# Diguanylate cyclase and a nanobody: what each substitution did at the interface

The surface this nanobody covers is a stretch of neighbouring helices plus the loop leading into them, on a diguanylate cyclase from Aquificae. Enzymes of this family make the bacterial messenger cyclic di-GMP. The patch is mixed: lysines and acidic residues around the outside, with small hydroxyl side chains, a few greasy ones and a tyrosine between them. Every structure and every outcome below came from a prediction model; nothing was measured in a lab, so whether any of these designs really binds is unknown.

Target sequence (possibly one domain of the full protein): MRENVKITILKNLLEEVTKKYDYFLLQREKLLEETYKLSVTDELTGLYNRYYVLDRLENEIERALREKTSFSVVMLDLDNFKRINDKYGHLKGDEVLKKVADILKKHFRSYDVVARFGGDEFLILILSSESKNRIKKRLMDIRREIEKIFPEENLSVSFGIVTFPSDFKGLKNKDEIVRILISTVDSLMYKDKKKRKGML

Starting nanobody: EVQLVESGGGLVQAGGSLRLSCVASGITIADNAMAWYRQPPGNERDWVATITLFGTFYADSVKGRFTVSRDNAKNTLYLQMNSLEPEDTATYYCWDLQSKIWGQGTLVTVSS

Folding the sequences together gives this model.
Amino acid sequence: MRENVKITILKNLLEEVTKKYDYFLLQREKLLEETYKLSVTDELTGLYNRYYVLDRLENEIERALREKTSFSVVMLDLDNFKRINDKYGHLKGDEVLKKVADILKKHFRSYDVVARFGGDEFLILILSSESKNRIKKRLMDIRREIEKIFPEENLSVSFGIVTFPSDFKGLKNKDEIVRILISTVDSLMYKDKKKRKGML
Amino acid sequence: EVQLVESGGGLVQAGGSLRLSCVASGITIADNAMAWYRQPPGNERDWVATITLFGTFYADSVKGRFTVSRDNAKNTLYLQMNSLEPEDTATYYCWDLQSKIWGQGTLVTVSS
């Protein structure tokens, strides 16, 4: 086989391998982007998921300590949501969750983090020094809007609010702070839920 | 009006045990986030333990030795302190997160 024929064959082979490699890289990048979106969002609501908001919370704790700033965290839990699922089925419950997510997205800014934390639980990072009184007023407006979704079944929302670092003095380990903060805000939300049940 | 009253402090030898009590009035502690802090002589208050409705949490220096609990019927928060070390010498305070109220403190002295 002549040397120029061998060179031509090798050049053609290299060109084909390069094209297949480029195509593979594009498909890999697309798959990574799609996998990332699935890894950070809740498919039903389009909100951030539990894992993203917990990772973000850890990072915001470090930032707040470094920059000597503050932020607030809200836990929300729907009242009477199990009743809607039991009476009307999971498709109706899913519809309610989507409406709740839309209400939450409207009330918070693009730099805030709104996440679905569990089945009927939502976690919100309010990345500003907004006062608890202003946050509470906003949450009361949200409650009124949620109550309009399904008033026949007394759909409502209970919530707890904490502010970091003022509510968590003397803690140093970020992983420990995340766990304590979540347990605390969840306890405050449960206390609100218990009080509201006493009213019904 | 919220009040927290700590008791149960005293002098104890290293390796000994004490149980601290914090009696609450003006609030019901059953579902509250409550904590124990301590202030060693000449130092700032350090976090010791937190109890919430859903769990208990401890500083690394006291894990496995201290236990936080509560008695809802007595509206009382407890700190069981075992295997005490001289480094545990401090005034111990109970803290309520919602009211941001401190108790007066109870002194624990651990002798070598």

Numbering simply runs along each chain, so it won't match the usual antibody schemes. In the starting model, the nanobody's CDR2 lay against target residues Arg179, Ile180, Ser183, Asp186, Ser187 and Tyr190. CDR1 reached target Thr184, Lys191 and Lys194, while CDR3 sat near target Asp167, Phe168, Leu188 and Lys191. Each mutant below was built on the current lead, meaning the best design up to that point.

## Leu53Ile

The Leu53Ile variant's affinity for the target was predicted to increase, so it became the current lead. Position 53 is in CDR2. Leu53 had packed against target Tyr190, with its backbone hydrogen-bonded to target Ser187. Ile53 touched both residues through packing, though that backbone bond was no longer seen. Elsewhere, the backbone of binder Ala30 picked up a hydrogen bond to target Lys191, while binder Lys63 lost its salt bridge with target Glu176. Isoleucine is just as greasy as leucine but branches closer to the backbone, which may suit this spot.

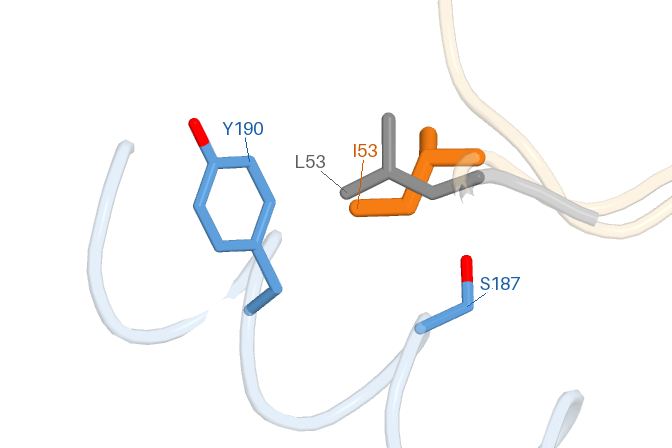
Binder Leu53 (gray) and its replacement Ile53 (orange) beside target residues Ser187 and Tyr190 (blue). Only one of the repeated predictions is pictured each time, with dashes for its possible hydrogen bonds; a bond that most other predictions lack is treated as absent in the text.

## Phe57Gly with Tyr58Phe

Phe57Gly and Tyr58Phe in the binder: likely a much poorer binder than the current lead, which stayed as it was. Phe57, in CDR2, had packed on target Arg179, Ile180 and Ser183. Its neighbour Tyr58 made only marginal contact with target Glu176. The model couldn't place this mutant reliably, so there are no new contacts to read. Glycine has no side chain to fill the space of a phenylalanine, which is a plausible cause, but the pair was not separated here.

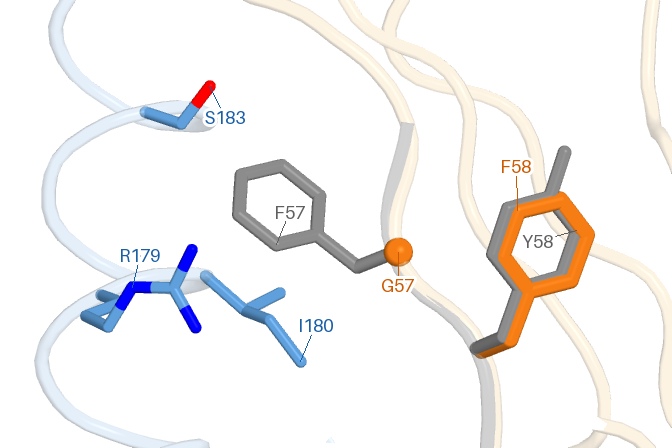
Phe57Gly and Tyr58Phe, laid onto the earlier design's pose, near target Arg179, Ile180 and Ser183.

## Phe54Leu

Once Phe54Leu is in the sequence, affinity is expected to be far lower; the lead did not change. Phe54 is another CDR2 residue, and its ring had rested on target Asp186 and Ser187. With leucine there, the model gave no dependable placement, so what replaced those contacts can't be said. Leucine is still hydrophobic, so greasiness alone was apparently not enough. The lost aromatic ring is the likeliest explanation.

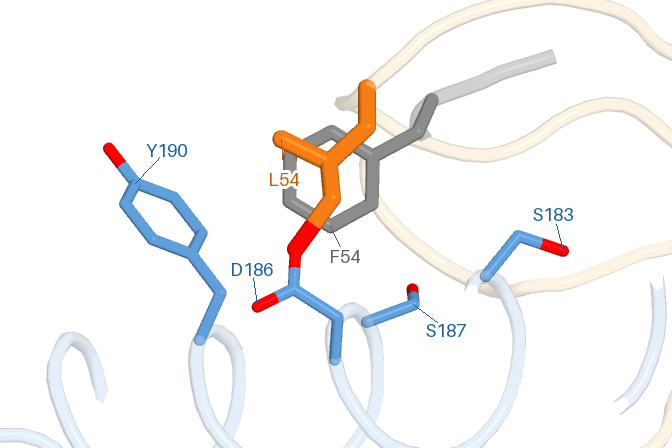
Phe54Leu in the binder, with target Ser183, Asp186, Ser187 and Tyr190.

## Phe54His with Trp95Lys

The affinity of the variant with Phe54His and Trp95Lys was predicted to decrease by a large margin, and the lead was kept. His54 packed on target Ser183 and Asp186 and hydrogen-bonded to Asp186, but no longer touched Ser187. Lys95, in CDR3, grazed target Asp167 much as Trp95 had. Binder Tyr37 lost its hydrogen bond to the backbone of target Lys169, and binder Trp47 lost its contact with target Glu176. The new polar bond evidently didn't make up for the rest, though this mutant can't say which substitution cost more.

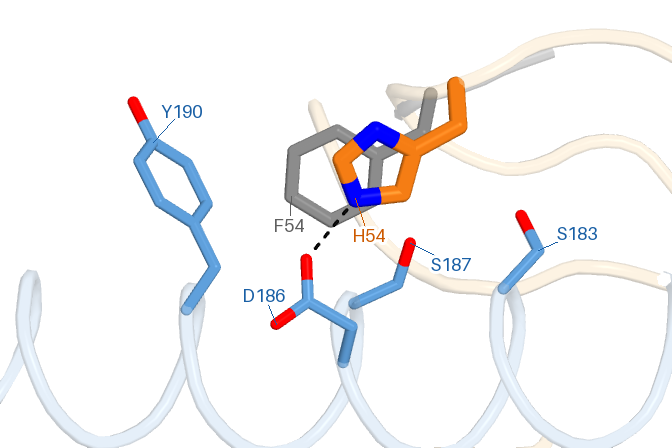
Phe54His in the binder, with target Ser183, Asp186, Ser187 and Tyr190.

## Asn32Tyr with Gly55His

Asn32Tyr and Gly55His in the binder: likely a far poorer binder than the current lead, so neither was kept. Asn32, in CDR1, had hydrogen-bonded to target Lys191. Tyr32 packed on Lys191 and Leu188 instead, without that bond. His55, in CDR2, gained packing and a hydrogen bond at target Ser183, where Gly55 had made only slight contact. Meanwhile binder Asp31 lost its salt bridge with target Lys194. Losing polar contacts to two lysines may outweigh the added packing, but the two substitutions were never tested apart.

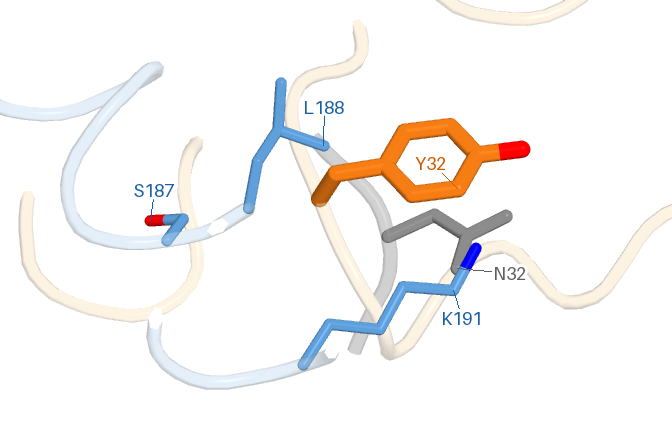
Asn32Tyr in the binder, with target Ser187, Leu188 and Lys191.

## Asp31Gln

Once Asp31Gln is in the sequence, affinity is predicted to be far lower, and Asp31 stayed in the lead. This CDR1 aspartate had formed a salt bridge with target Lys194. Gln31 still packed on Lys194, and its backbone gained a hydrogen bond to target Ser187. Binder Gln98 also picked up contacts with target Lys191. Glutamine is polar but uncharged, so the loss of charge pairing with a lysine is the simplest reading.

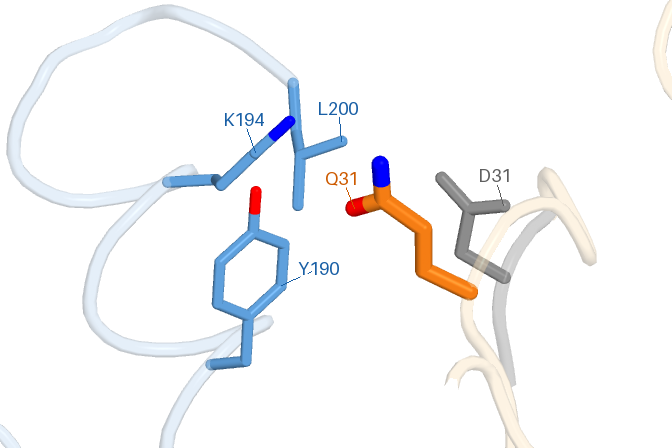
Asp31Gln in the binder, with target Tyr190, Lys194 and Leu200.

## Leu97Arg

The Leu97Arg variant's affinity for the target was predicted to decrease sharply; the lead was unchanged. Leu97 is in CDR3, in light contact with target Asp167, Phe168 and Thr184. The arginine mutant had no trustworthy placement, so its contacts are unknown. An acidic neighbour like Asp167 might seem to invite an arginine, but a long, charged side chain probably sits poorly where a compact greasy one had been.

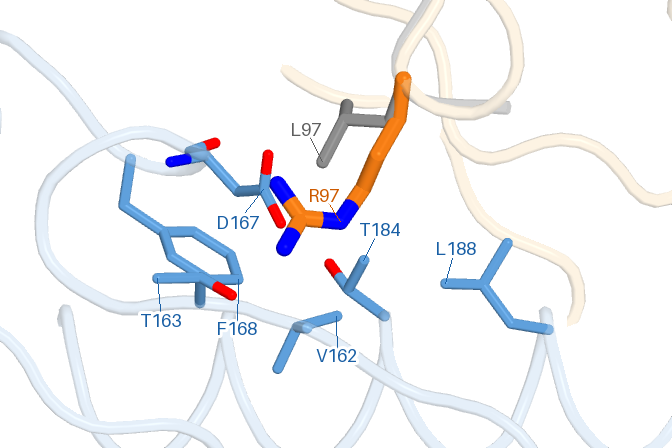
Leu97Arg, laid onto the earlier design's pose, with target Val162, Thr163, Asp167, Phe168, Thr184 and Leu188.

## Leu97Thr

Leu97Thr in the binder: likely a much poorer binder than the current lead, which kept its leucine. Here the model did show contacts. Thr97 packed on target Asp167 but no longer reached Phe168 or Thr184. Binder Ala33 gained packing on Thr184, and binder Gln98 a hydrogen bond to target Lys191. Threonine is smaller and more polar than leucine, so reduced greasy contact is a reasonable guess at the cause.

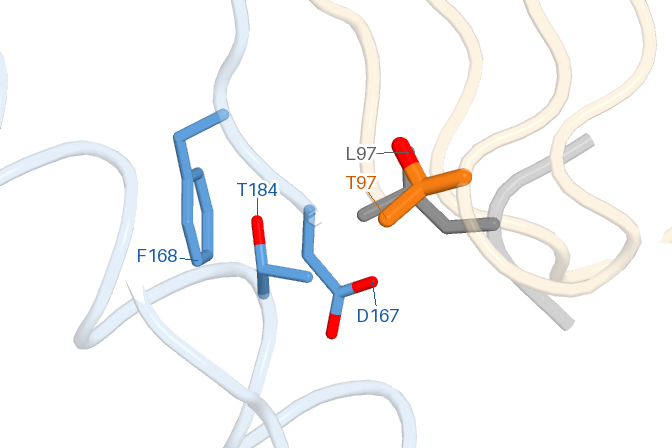
Leu97Thr in the binder, with target Asp167, Phe168 and Thr184.

## Phe57Asn

Once Phe57Asn is in the sequence, affinity is expected to be far lower, so the lead stood. Phe57 had been packing on target Arg179, Ile180 and Ser183, and the asparagine mutant could not be placed with any certainty. Unlike the earlier glycine mutant, this one changed position 57 alone, so the predicted loss belongs to this residue. Asparagine is small and polar, a weak substitute for an aromatic ring beside an isoleucine.

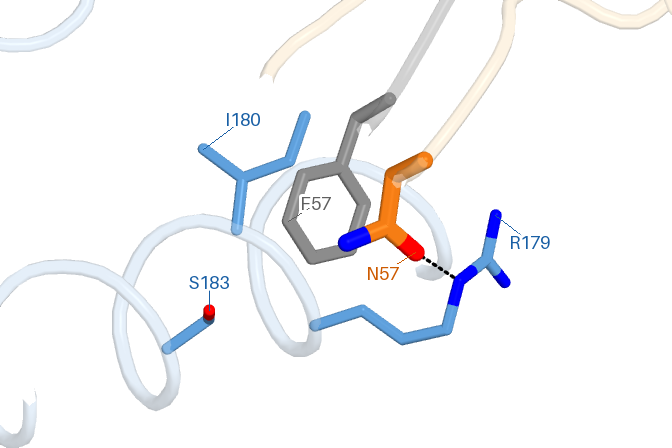
Phe57Asn in the binder, with target Arg179, Ile180 and Ser183.

## Ile53Asp with Tyr58Ile

The affinity of the variant with Ile53Asp and Tyr58Ile was predicted to decrease, and Ile53 and Tyr58 both stayed. Asp53 gained hydrogen bonds to target Ser187 from both its backbone and its side chain, but gave up the packing on target Tyr190. Ile58 skimmed target Glu176, just as Tyr58 had. Swapping a greasy side chain for a charged one next to a tyrosine may explain the drop, though the Tyr58 substitution could have contributed.

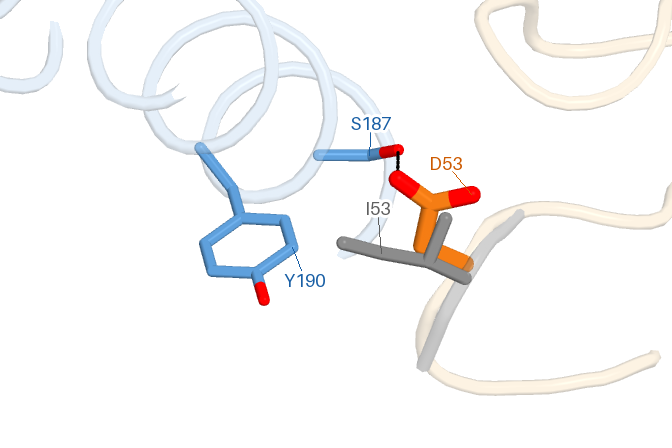
Ile53Asp in the binder, with target Ser187 and Tyr190.

## Trp95Lys

Trp95Lys in the binder: likely a far poorer binder than the current lead, which kept the tryptophan. This is the CDR3 substitution seen earlier alongside Phe54His, now by itself. Trp95 had only lightly touched target Asp167, while Lys95 held no lasting contact. The whole pose shifted, and binder Tyr37 lost both its packing on target Lys169 and its hydrogen bond to that residue's backbone. Since the direct contact was so small, the tryptophan's bulk may matter more for supporting the binding surface than for touching the target.

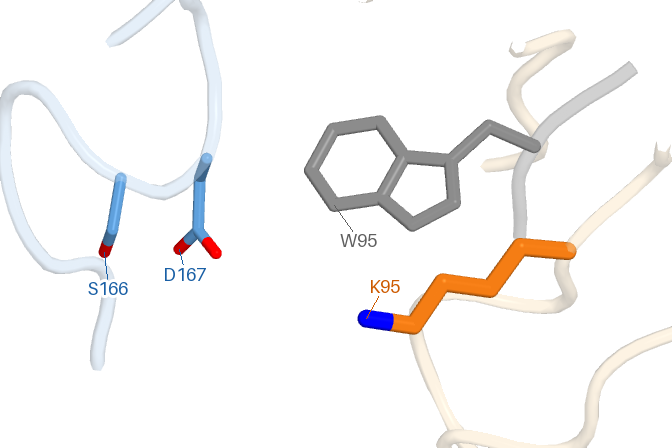
Trp95Lys in the binder, with target Ser166 and Asp167.

## Ala33Val

Once Ala33Val is in the sequence, affinity is predicted to be higher, and the mutant became the current lead, now carrying Leu53Ile and Ala33Val. Ala33, in CDR1, had only brushed target Thr184 and Ser187. Val33 packed properly on Thr184. The backbone of binder Ile53 regained its hydrogen bond to Ser187, and binder Trp47 gained contact with target Gly170. Valine adds a little greasy bulk, which probably filled space the alanine had left.

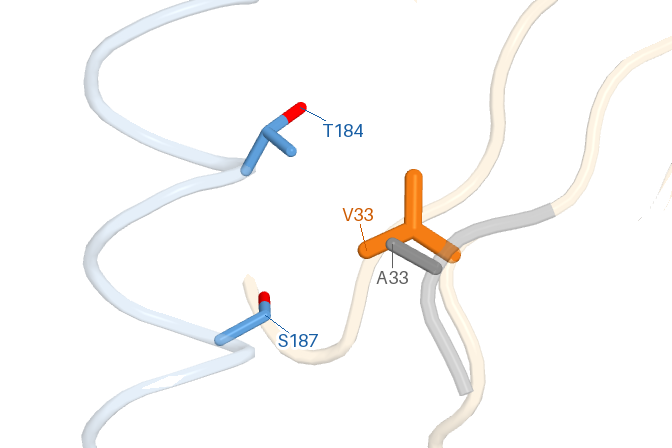
Ala33Val in the binder, with target Thr184 and Ser187.

## Phe57Tyr with Leu97Phe

The affinity of the variant with Phe57Tyr and Leu97Phe was predicted to decrease, so neither was adopted. Tyr57 kept all of Phe57's packing and added a hydrogen bond to target Ser183. Phe97 packed on target Asp167, Phe168 and Thr184, but lost Leu188. Binder Ile53 lost its backbone bond to target Ser187, and binder Phe54 its packing on target Tyr190. The local contacts at both positions look fine, so they don't explain the result; nor can the two be told apart.

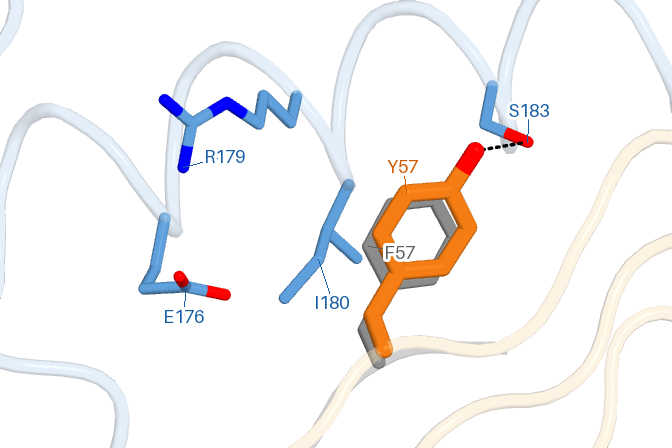
Phe57Tyr in the binder, with target Glu176, Arg179, Ile180 and Ser183.

## Thr52Asn

Thr52Asn in the binder: likely a much poorer binder than the current lead, which kept Thr52. That CDR2 threonine had packed on and hydrogen-bonded to target Ser183. Asn52 bonded to both the side chain and the backbone of Ser183 and packed on Ser187. Around it, though, binder Thr50 lost target Ile180, and the backbone bonds from binder Ile53 and Ala30 disappeared. Asparagine is larger and more polar, so it may have gained its own bonds at its neighbours' expense.

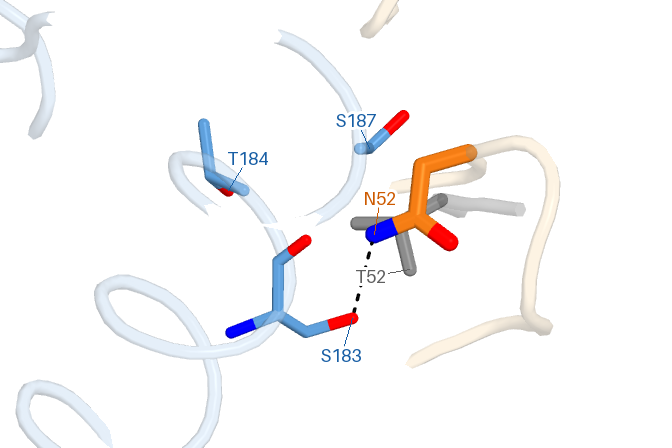
Thr52Asn in the binder, with target Ser183, Thr184 and Ser187.

## Thr50Ser

Once Thr50Ser is in the sequence, affinity is expected to be lower, and the lead was retained. Thr50, in CDR2, had packed on target Ile180; Ser50 made no stable contact. Serine lacks threonine's methyl group, and losing that bit of greasy surface beside an isoleucine fits the result. A new salt bridge between binder Asp46 and target Lys172 didn't offset it.

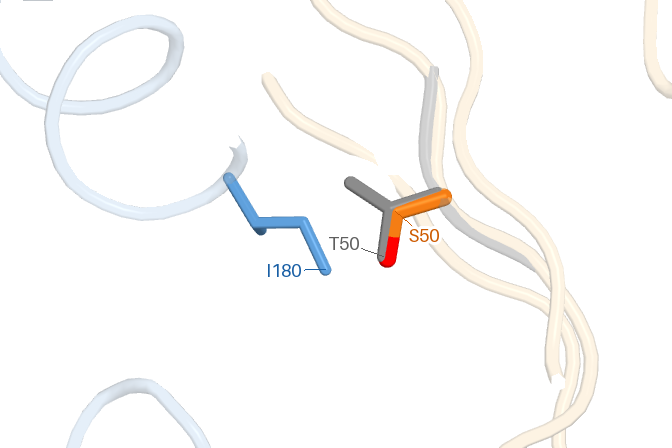
Thr50Ser in the binder, with target Ile180.

## Lys100Ala

The Lys100Ala variant's affinity for the target was predicted to be maintained, and the lead kept its lysine. Lys100, in CDR3, had a salt bridge with target Asp167 but also sat close to target Lys132, another positive charge. Ala100 had neither. The attraction and the repulsion may roughly have cancelled, so removing both changed little.

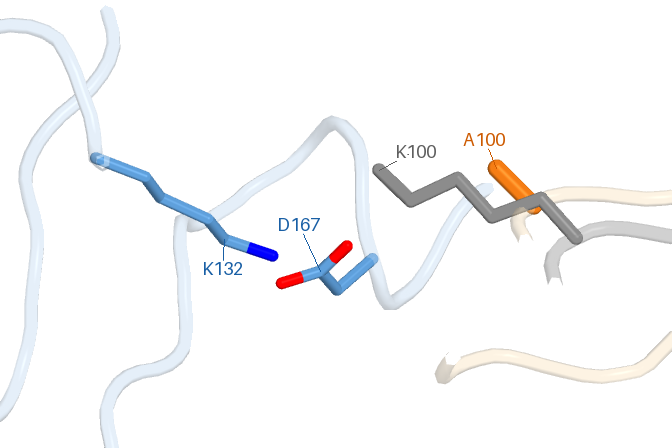
Lys100Ala in the binder, with target Lys132 and Asp167.

## Gly55Ala with Gln98Glu

Gly55Ala and Gln98Glu in the binder: likely a better binder than the current lead, and both were carried forward. Ala55 made the same faint contact with target Ser183 as Gly55. Gln98, in CDR3, had packed on target Leu188; Glu98 kept that, packed on Lys191 as well and formed a salt bridge with it. Opposite charges meeting is the more visible change, but the pair was not split, so Gly55Ala may share the credit.

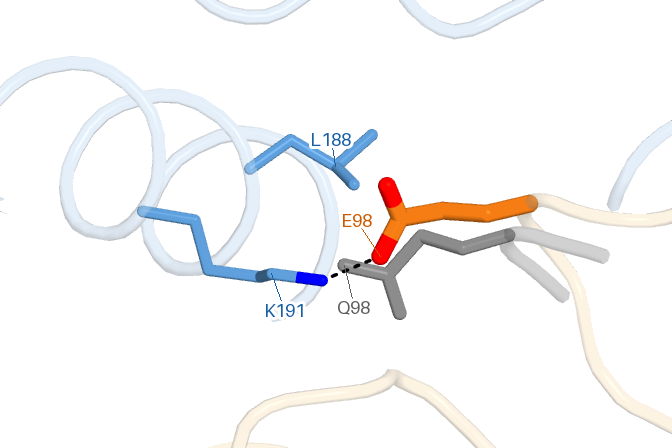
Gln98Glu in the binder, with target Leu188 and Lys191.

## The overall best

The last mutant ended as the best design, with Leu53Ile, Ala33Val, Gly55Ala and Gln98Glu together. It was predicted to bind far better than the starting nanobody, with a confidently modelled interface.

Final nanobody: EVQLVESGGGLVQAGGSLRLSCVASGITIADNVMAWYRQPPGNERDWVATITIFATFYADSVKGRFTVSRDNAKNTLYLQMNSLEPEDTATYYCWDLESKIWGQGTLVTVSS

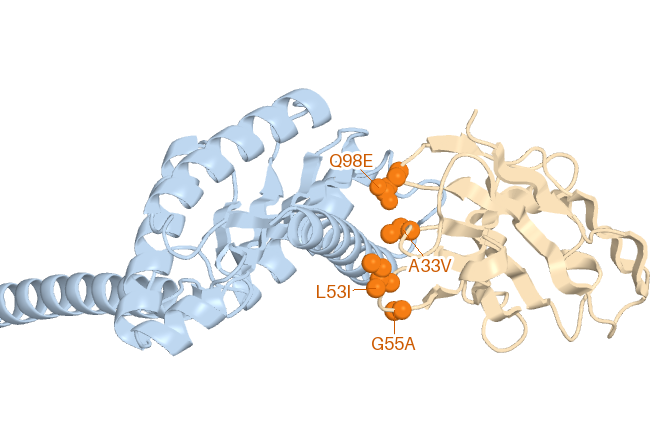
The whole final complex, with the target in pale blue, the binder in pale orange and the side chains that differ from the start as orange spheres.

## What this target wants from a binder

The predictions favor an aromatic core in CDR2. Phe54 over target Asp186, Ser187 and Tyr190 should stay phenylalanine: leucine alone cost a lot, and histidine did no better in a pair. Phe57 against target Arg179, Ile180 and Ser183 should not become small or polar; tyrosine remains unresolved, having been tried only alongside Leu97Phe.

Around that core, the fit looks fussy. Position 53 favored isoleucine over leucine, with aspartate doubtful. Position 33 favored valine against target Thr184. Threonine was preferred at both 50 and 52, even though asparagine at 52 made more bonds to Ser183. In CDR3, position 97 favored leucine over arginine or threonine, with phenylalanine unsettled, and Trp95 should be left alone despite its slim contact.

Toward target Lys191 and Lys194, negative charge is the better bet: Asp31 appears important, and Glu98 is promising, though it was tested only with Gly55Ala. Asn32 is probably worth keeping too, with the same kind of doubt. Lys100 looks optional. The broader lesson is to avoid judging a substitution by its new hydrogen bonds alone, since several mutants gained them and were still predicted to bind worse.